Student: The target is an HhH-GPD family protein from Halobacteria, with this sequence: MPSPSDTLESDPHLGPLWETHGPVAIEPAEDLFERTIVSIVNQQLSVDSAAAIQERLFDAVEITPAGVLAAEESTLRETGLSGSKVEYVRNVARAFEEHGYDHAYFEGMPDDAVADELTEIAGVGPWSAKMFLMFGLGREDVFPVEDLGIRAGMSEVVDPELTRAEMRDHAEAWAPHRSYASLLLWNAVD

The starting minibinder is: METKEERKKFLYQHGLQLLSWMGPSYEIIKELLDAYDEISDDDGDDDEQTVKFTSFAFRELRKRR

In silico complex, binder last:
């Protein structure tokens, strides 16, 4: 099976990025639930606001599915979470409880199937599902075309006139290492 | 009407979302955003600044490993 360097170092578009920024690494997260909760907290907030809310939330509630579900909604709101974010963190907690989501649950599950399950959770969209795949699960073949930086990287190194569909099509050449390609693309624009 | 502060808020929100998935603490993310703000001339639209910040942040995080 080819390594990421075998695929990317010789690629006509990504080779120069590999030379400058490679090798790059994909690392899974230890706590999938916590990462997902933090992503909801962060939505539409500055770093300072998100940090203050996270501190209060982590002080008031154990950040486990059971801990979030046991918390009163008023307790969650008093940390500074909006009503919709209270709903979203509870939706995530229910999904994790119902399915037993952890690394073992997702092991061997195709990336598309993972994304389909996650995006059924109100509060988790396609971009977040791909971040979960790539940075939560450490999946090596994720192409998050939903990300502005990825699209800008594609415009820079491939073709400024590509549609999202054409970007996905082009990225097929980088399979099964599209997560590594994505890490390079995020470095493409100075 | 959209102000410079509102456009910068979008940059900080997007940068926070992406970088927090990668693992860095809020303290590190804030350091990166502040460092970028110091070197940028506040030029370009929100999308352009977000893309440039992302590249800057990846390079800086690599130095810390």
């Amino acid at each position: 099976m080819p390594s990421p360097s075998d695929t990317l170092e010789s690629d006509p578009h990504l080779g120069p990025l590999w030379e400058t920024h490679g090798p790059v690494a994909i690392e899974p997260a230890e706590d999938l639930f916590e990462r997902t909760i933090v992503s909801i907290v962060n939505q539409q907030l500055s770093v300072d606001s998100a940090a203050a809310i996270q501190e209060r939330l982590f002080d008031a509630v154990e950040i486990t599915p059971a801990g979030v579900l046991a918390a009163e909604e008023s307790t969650l709101r008093e940390t500074g979470l909006s009503g919709s974010k209270v709903e979203y963190v509870r939706n995530v907690a229910r999904a994790f409880e119902e399915h037993g989501y952890d690394h073992a649950y997702f092991e061997g599950m195709p990336d598309d199937a993972v994304a389909d399950e996650l995006t059924e959770i109100a509060g988790v969209g396609p971009w977040s599902a791909k971040m979960f795949l790539m940075f939560g699960l450490g999946r090596e073949d994720v192409f998050p075309v939903e990300d502005l930086g990825i699209r800008a990287g594609m415009s820079e190194v491939v073709d400024p006139e590509l549609t999202r569909a054409e970007m996905r099509d082009h990225a097929e050449a980088w399979a099964p290492h599209r997560s590594y390609a994505s890490l390079l693309l995020w470095n493409a624009v100075d | 009407m959209e102000t410079k502060e509102e456009r910068k808020k979008f940059l900080y929100q997007h940068g926070l979302q992406l970088l927090s998935w990668m693992g860095p603490s809020y303290e590190i993310i804030k350091e990166l955003l502040d460092a970028y703000d110091e070197i940028s001339d506040d030029d370009g639209d929100d999308d352009e600044q977000t893309v440039k910040f992302t590249s800057f942040a990846f390079r800086e995080l690599r130095k810390r490993r």

Tutor: All structures and binding outcomes here are computed, not measured.

Student: The first mutant combines Leu16Ala and Leu18Phe. What do those binder leucines touch?

Tutor: Leu16 rests against target Asn42 and Val47, and Leu18 against target Trp127 and Trp186. The mutant is predicted to bind more weakly. Phe18 additionally reaches target Met131 and Phe135, but Ala16 hardly meets its partners, and binder Ser20 loses its hydrogen bond to Asn42. Losses around Asn42 may outweigh the added aromatic contact.

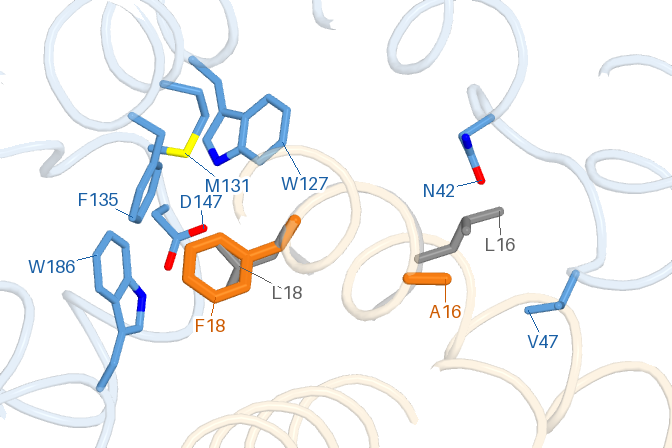
Leu16Ala and Leu18Phe near target Asn42, Val47, Trp127 and Trp186, with old side chains gray, new ones orange and target residues blue. These views use one predicted model apiece and draw its polar contacts as dashes; only those that persist from model to model count as bonds in the text.

Student: What about Gln17Met, Tyr26Asn and Phe58Asn?

Tutor: Gln17 touches target Asn42 and Trp127. Tyr26 hydrogen-bonds to Asn42 and lies against target Val47, Ala50, Ala51 and Gln54, while Phe58 covers target Leu183, Trp186 and Asn187. The modelled interface deteriorates sharply, leaving no reliable placement for the binder. Swapping both rings for small polar groups probably removes too much packing.

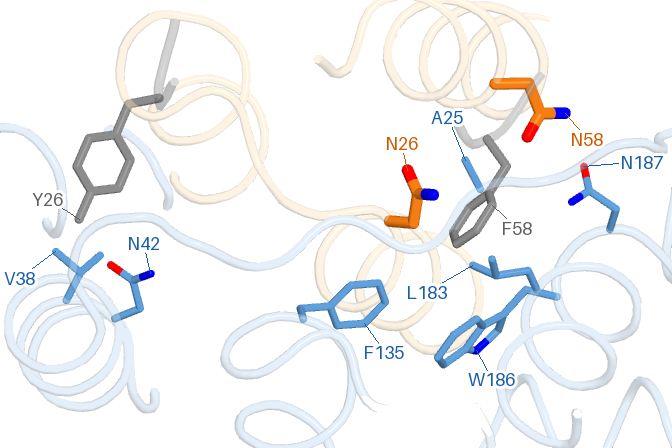
Tyr26Asn and Phe58Asn, overlaid on the earlier pose, near target Asn42, Leu183 and Trp186.

Student: And Lys9Glu alone?

Tutor: Lys9 has no consistent target partner. Reversing its charge is predicted to be harmless, with no real gain. Glu9 touches target Ser46, apparently to little effect, so the starting design remains the current lead.

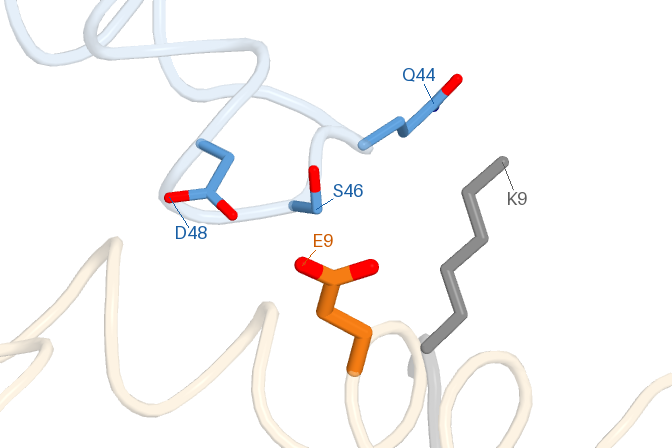
Lys9Glu beside target Gln44, Ser46 and Asp48.

Student: How do Gln13Met and Leu18His fare?

Tutor: Gln13 touches target Gln44 and Leu45 and hydrogen-bonds to the Gln44 backbone; Leu18 sits against the target tryptophans. The pair is predicted to impair binding severely. Met13 keeps the packing but cannot make that bond. His18 bonds to target Asp147 but leaves Trp127. Either loss could be responsible.

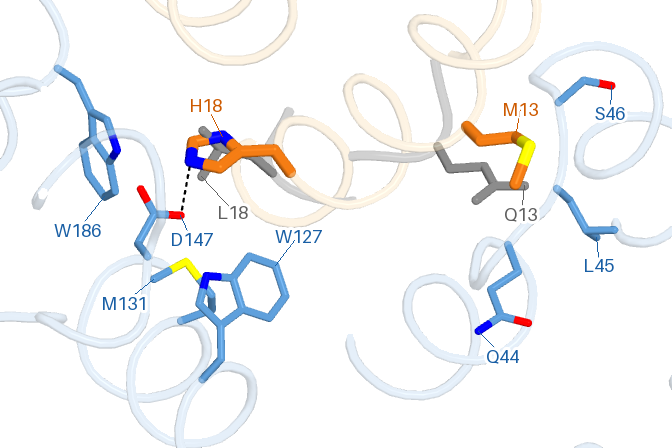
Gln13Met and Leu18His near target Gln44, Leu45, Trp127, Asp147 and Trp186.

Student: Next come Met1Gly, Phe58Met and Arg62Lys.

Tutor: Met1 makes no lasting contact, Phe58 covers target Leu183, Trp186 and Asn187, and Arg62 hydrogen-bonds to the backbone of target His21, Gly22 and Pro23. This mutant is predicted to bind more tightly and becomes the current lead. Gly1 stays free, Met58 touches Trp186, and Lys62 keeps the backbone bonds. Flexible methionine may fit more comfortably, but the contacts don't explain the gain.

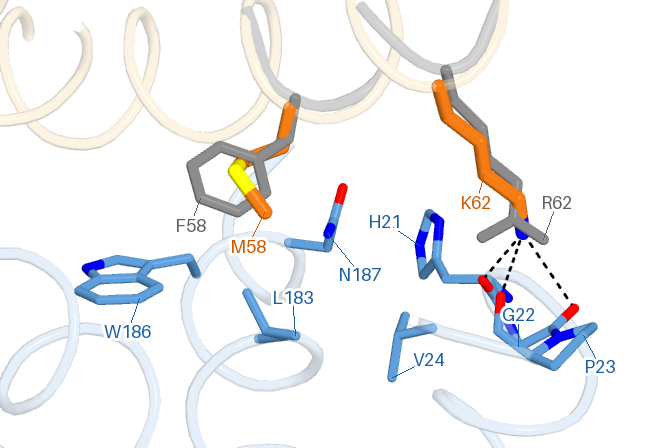
Phe58Met and Arg62Lys near target His21, Gly22, Pro23 and Trp186.

Student: What does Met22Ile do?

Tutor: In the current lead, Met22 lies against target Phe135 and Trp186. The replacement is predicted to diminish binding. Ile22 retains only Phe135, and binder Ser55 loses its hold on target Asn187. A shorter, branched side chain probably cannot span both rings.

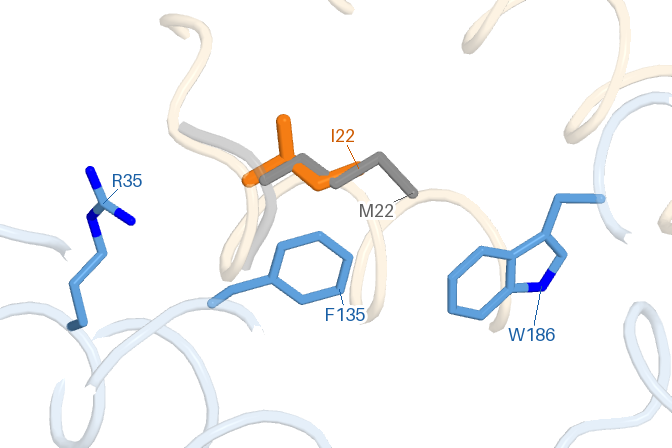
Met22Ile near target Arg35, Phe135 and Trp186.

Student: Suppose we combine Leu18Met, Val51Arg and Arg65Lys.

Tutor: Leu18 now touches target Trp127, Phe135 and Trp186; Val51 nestles against target Leu148, Ala152 and Val189; Arg65 only grazes target Ala25. Together they are predicted to be very harmful. Met18 keeps only Trp186, and Lys65 remains peripheral. Arg51 bonds to the backbone of target Ala188 but abandons Leu148 and Val189. Thinner hydrophobic packing is the likely cost.

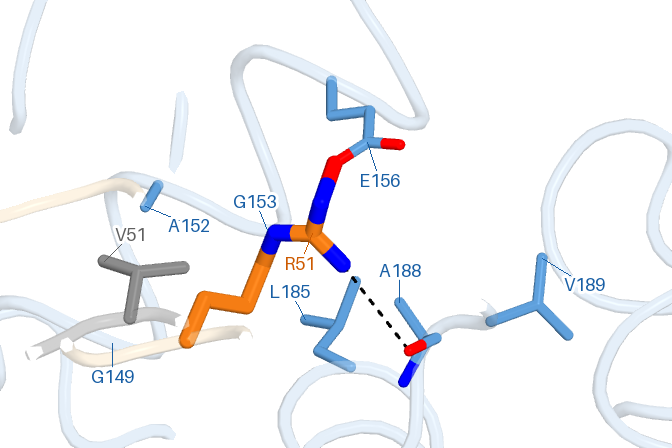
Val51Arg near target Ala152, Ala188 and Val189.

Student: And Ser20Glu, Ser55Asn and Arg59Ser?

Tutor: Ser20 hydrogen-bonds to target Asn42, Ser55 bonds to the backbone of target Asn187 and Val189, and Arg59 leans on target His21. Predicted binding is far weaker, and no dependable pose emerges. Larger residues may not fit where the serines bond, though losing the arginine could also matter.

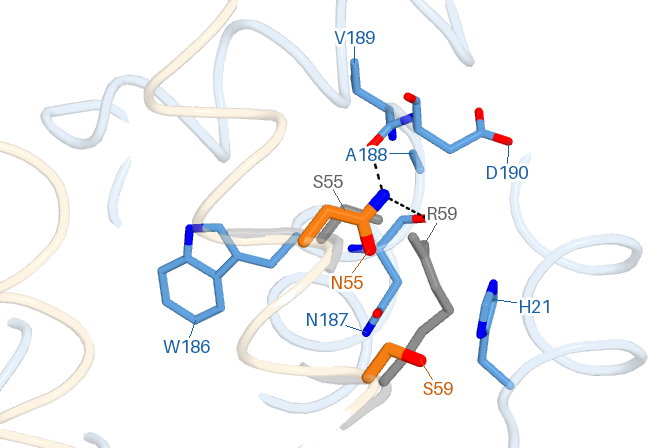
Ser55Asn and Arg59Ser, overlaid on the earlier pose, near target His21, Asn187 and Val189.

Student: What happens with Leu33Ile?

Tutor: Leu33 contacts target Val47. Its isomer is predicted to boost binding, and this becomes the current lead. Ile33 still touches Val47, while binder Gln13 gains a hydrogen bond to the backbone of target Asn42. The different branching may subtly reseat the helices.

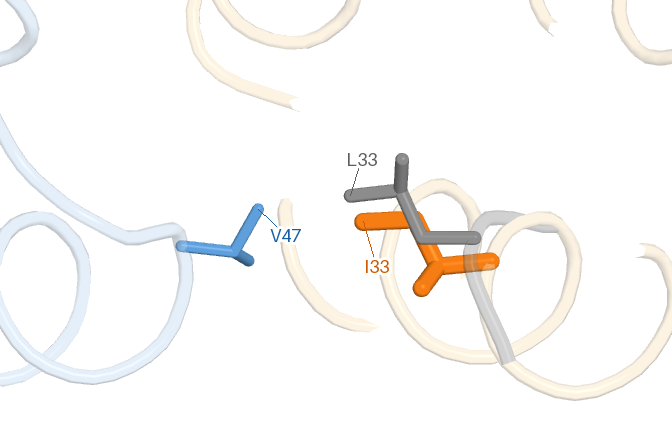
Leu33Ile beside target Val47.

Student: How about Trp21Met, Gly23Tyr and Met58Phe?

Tutor: Trp21 sits among target Arg35, Thr36, Ser39, Trp127, Met131, Phe132 and Phe135, with its backbone bonded to Arg35. Gly23 skims Arg35, and Met58 touches target Leu183 and Trp186. The modelled interface deteriorates greatly, and the binder docks differently. Met21 and Tyr23 find no steady partners, while Phe58 moves to target Leu148, Arg151, Ala152 and Ser155. Since the starting design accommodates Phe58, I suspect the lost tryptophan, or crowding at position 23.

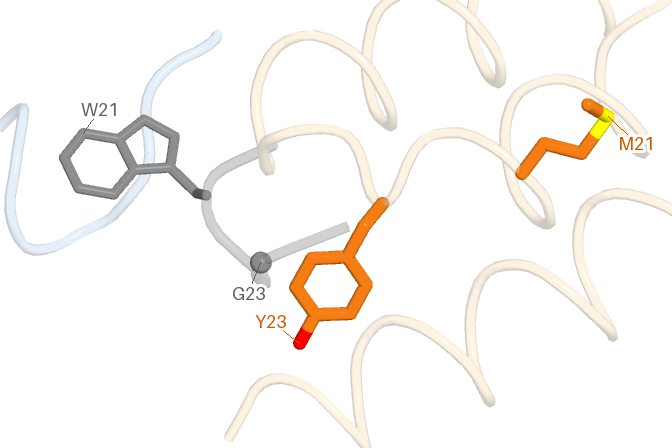
Trp21Met and Gly23Tyr with the binders superimposed and no target residue near enough to draw.

Student: What follows from Asp47Asn and Arg59Tyr?

Tutor: Binder Asp47 touches target Leu148, while Arg59 rests on target His21 and forms a salt bridge with target Asp190. The mutant is predicted to bind much more weakly. Asn47 keeps its contact, but Tyr59 only brushes His21 and Asn187. Losing the positive charge opposite Asp190 is a plausible cause.

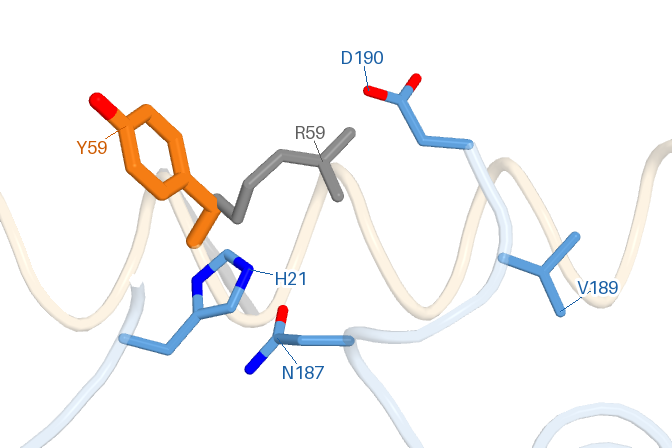
Arg59Tyr near target His21, Asn187 and Asp190.

Student: What if Lys62Arg restores the original residue?

Tutor: Lys62 bonds to the backbone of target His21 and Pro23. Predicted binding is essentially unchanged, so the current lead stays. Arg62 bonds to target Asn187 instead. This suggests that Arg62Lys contributed little to the earlier gain.

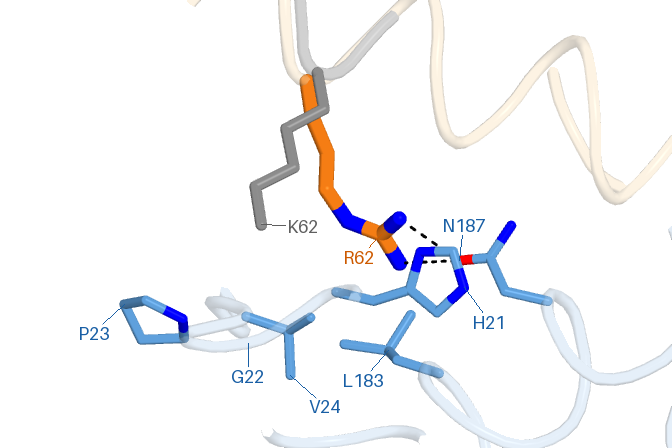
Lys62Arg near target His21, Pro23 and Asn187.

Student: And Phe10Ala with Arg59Lys?

Tutor: Phe10 has no stable target contact; Arg59 engages target His21 and Asp190. The modelled interface improves, making this the current lead. Ala10 stays out of contact. Lys59 preserves both interactions and adds a hydrogen bond to the backbone of target Asn187. That may explain the gain, although an indirect effect of Ala10 remains possible.

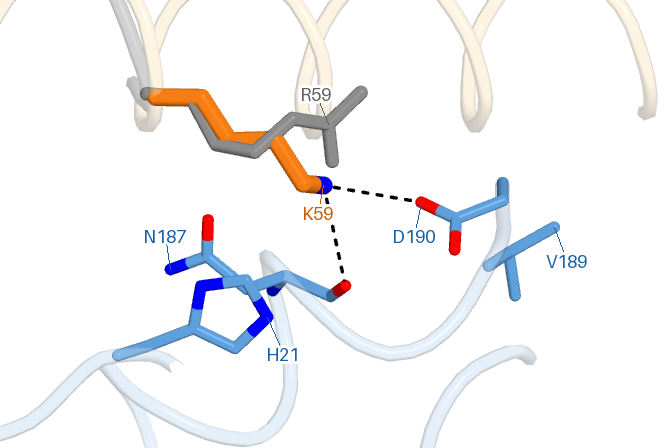
Arg59Lys near target His21, Asn187 and Asp190.

Student: How does Glu31Ser with Ser55Ala turn out?

Tutor: Glu31 has no regular target partner, whereas Ser55 bonds to the backbone of target Asn187 and Val189. The pair is predicted to diminish binding greatly. Ser31 also makes no steady contact. Ala55 still touches Asn187, but lacks the hydroxyl for those bonds, which is the likelier problem.

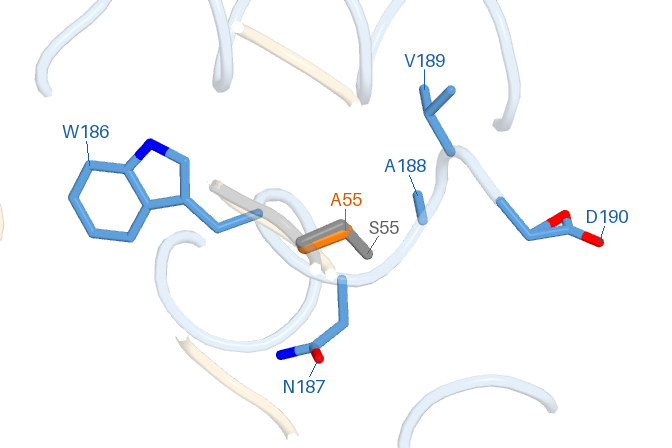
Ser55Ala near target Asn187, Val189 and Asp190.

Student: What about Met22Phe and Lys52Glu?

Tutor: Met22 contacts target Phe135, and Lys52 lies against target Asp190. These replacements are predicted to impair binding drastically, with no trustworthy docking arrangement. Glu52 could repel Asp190, and a rigid ring at position 22 could crowd the aromatic patch; their effects cannot be separated.

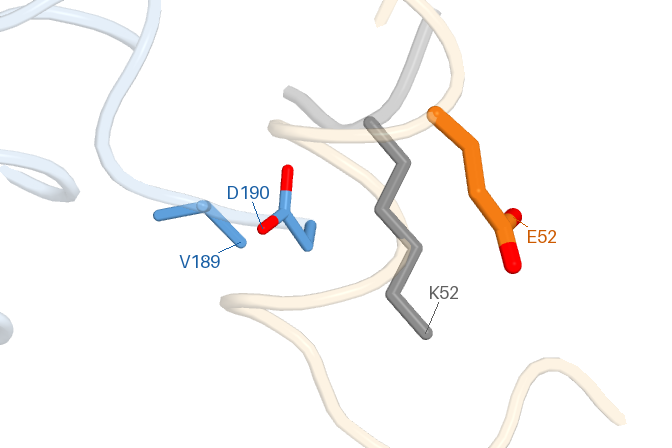
Lys52Glu, overlaid on the earlier pose, near target Val189 and Asp190.

Student: And Lys62Phe?

Tutor: It removes the amine that bonds to the backbone of target His21 and Pro23. This is predicted to be harmless, but no advance, and is not kept. Phe62 lies against target His21, Val24 and Asn187, so packing may compensate for the lost bonds.

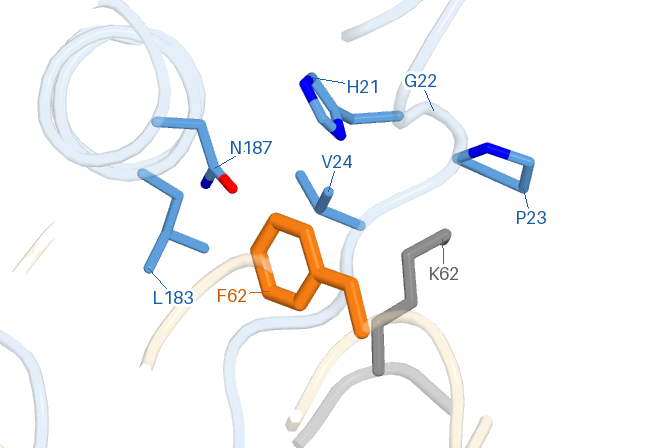
Lys62Phe near target His21, Val24 and Asn187.

Student: Which design is best overall?

Tutor: The one carrying Met1Gly, Phe10Ala, Leu33Ile, Phe58Met, Arg59Lys and Arg62Lys. It is predicted to bind far more tightly than the start, with a confidently modelled interface: GETKEERKKALYQHGLQLLSWMGPSYEIIKELIDAYDEISDDDGDDDEQTVKFTSFAMKELKKRR

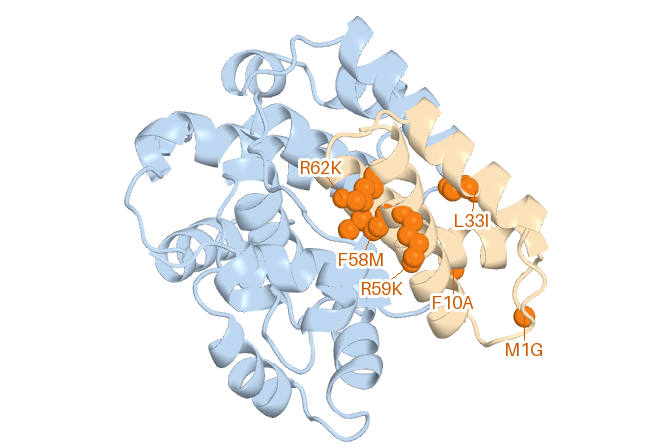
The final complex, with the target pale blue, the binder pale orange and side chains differing from the start as orange spheres.

Student: So what does this target want from a binder?

Tutor: The predictions favor hydrophobic cover for the target's aromatic patch around Trp127, Phe135 and Trp186, supplied by binder Trp21, Leu18, Met22 and Met58. They also favor binder Leu16, Tyr26 and Ile33 against target Val47, and a compact Val51 by target Leu148 and Val189.

Among polar groups, they favor binder Gln13 bonding to the target backbone around Gln44, Ser20 and Tyr26 bonding to target Asn42, and Ser55 bonding to the backbone at target Asn187 and Val189. Target Asp190 appears to suit positive neighbors, binder Lys52 and Lys59. Binder positions 9 and 62 look tolerant.

The predictions argue against branching at binder position 22, and against shrinking the anchoring rings, putting charge into hydrophobic patches, altering those serines or removing positive charge near Asp190. Apart from the first, these warnings rest on combined replacements, so each is an inference.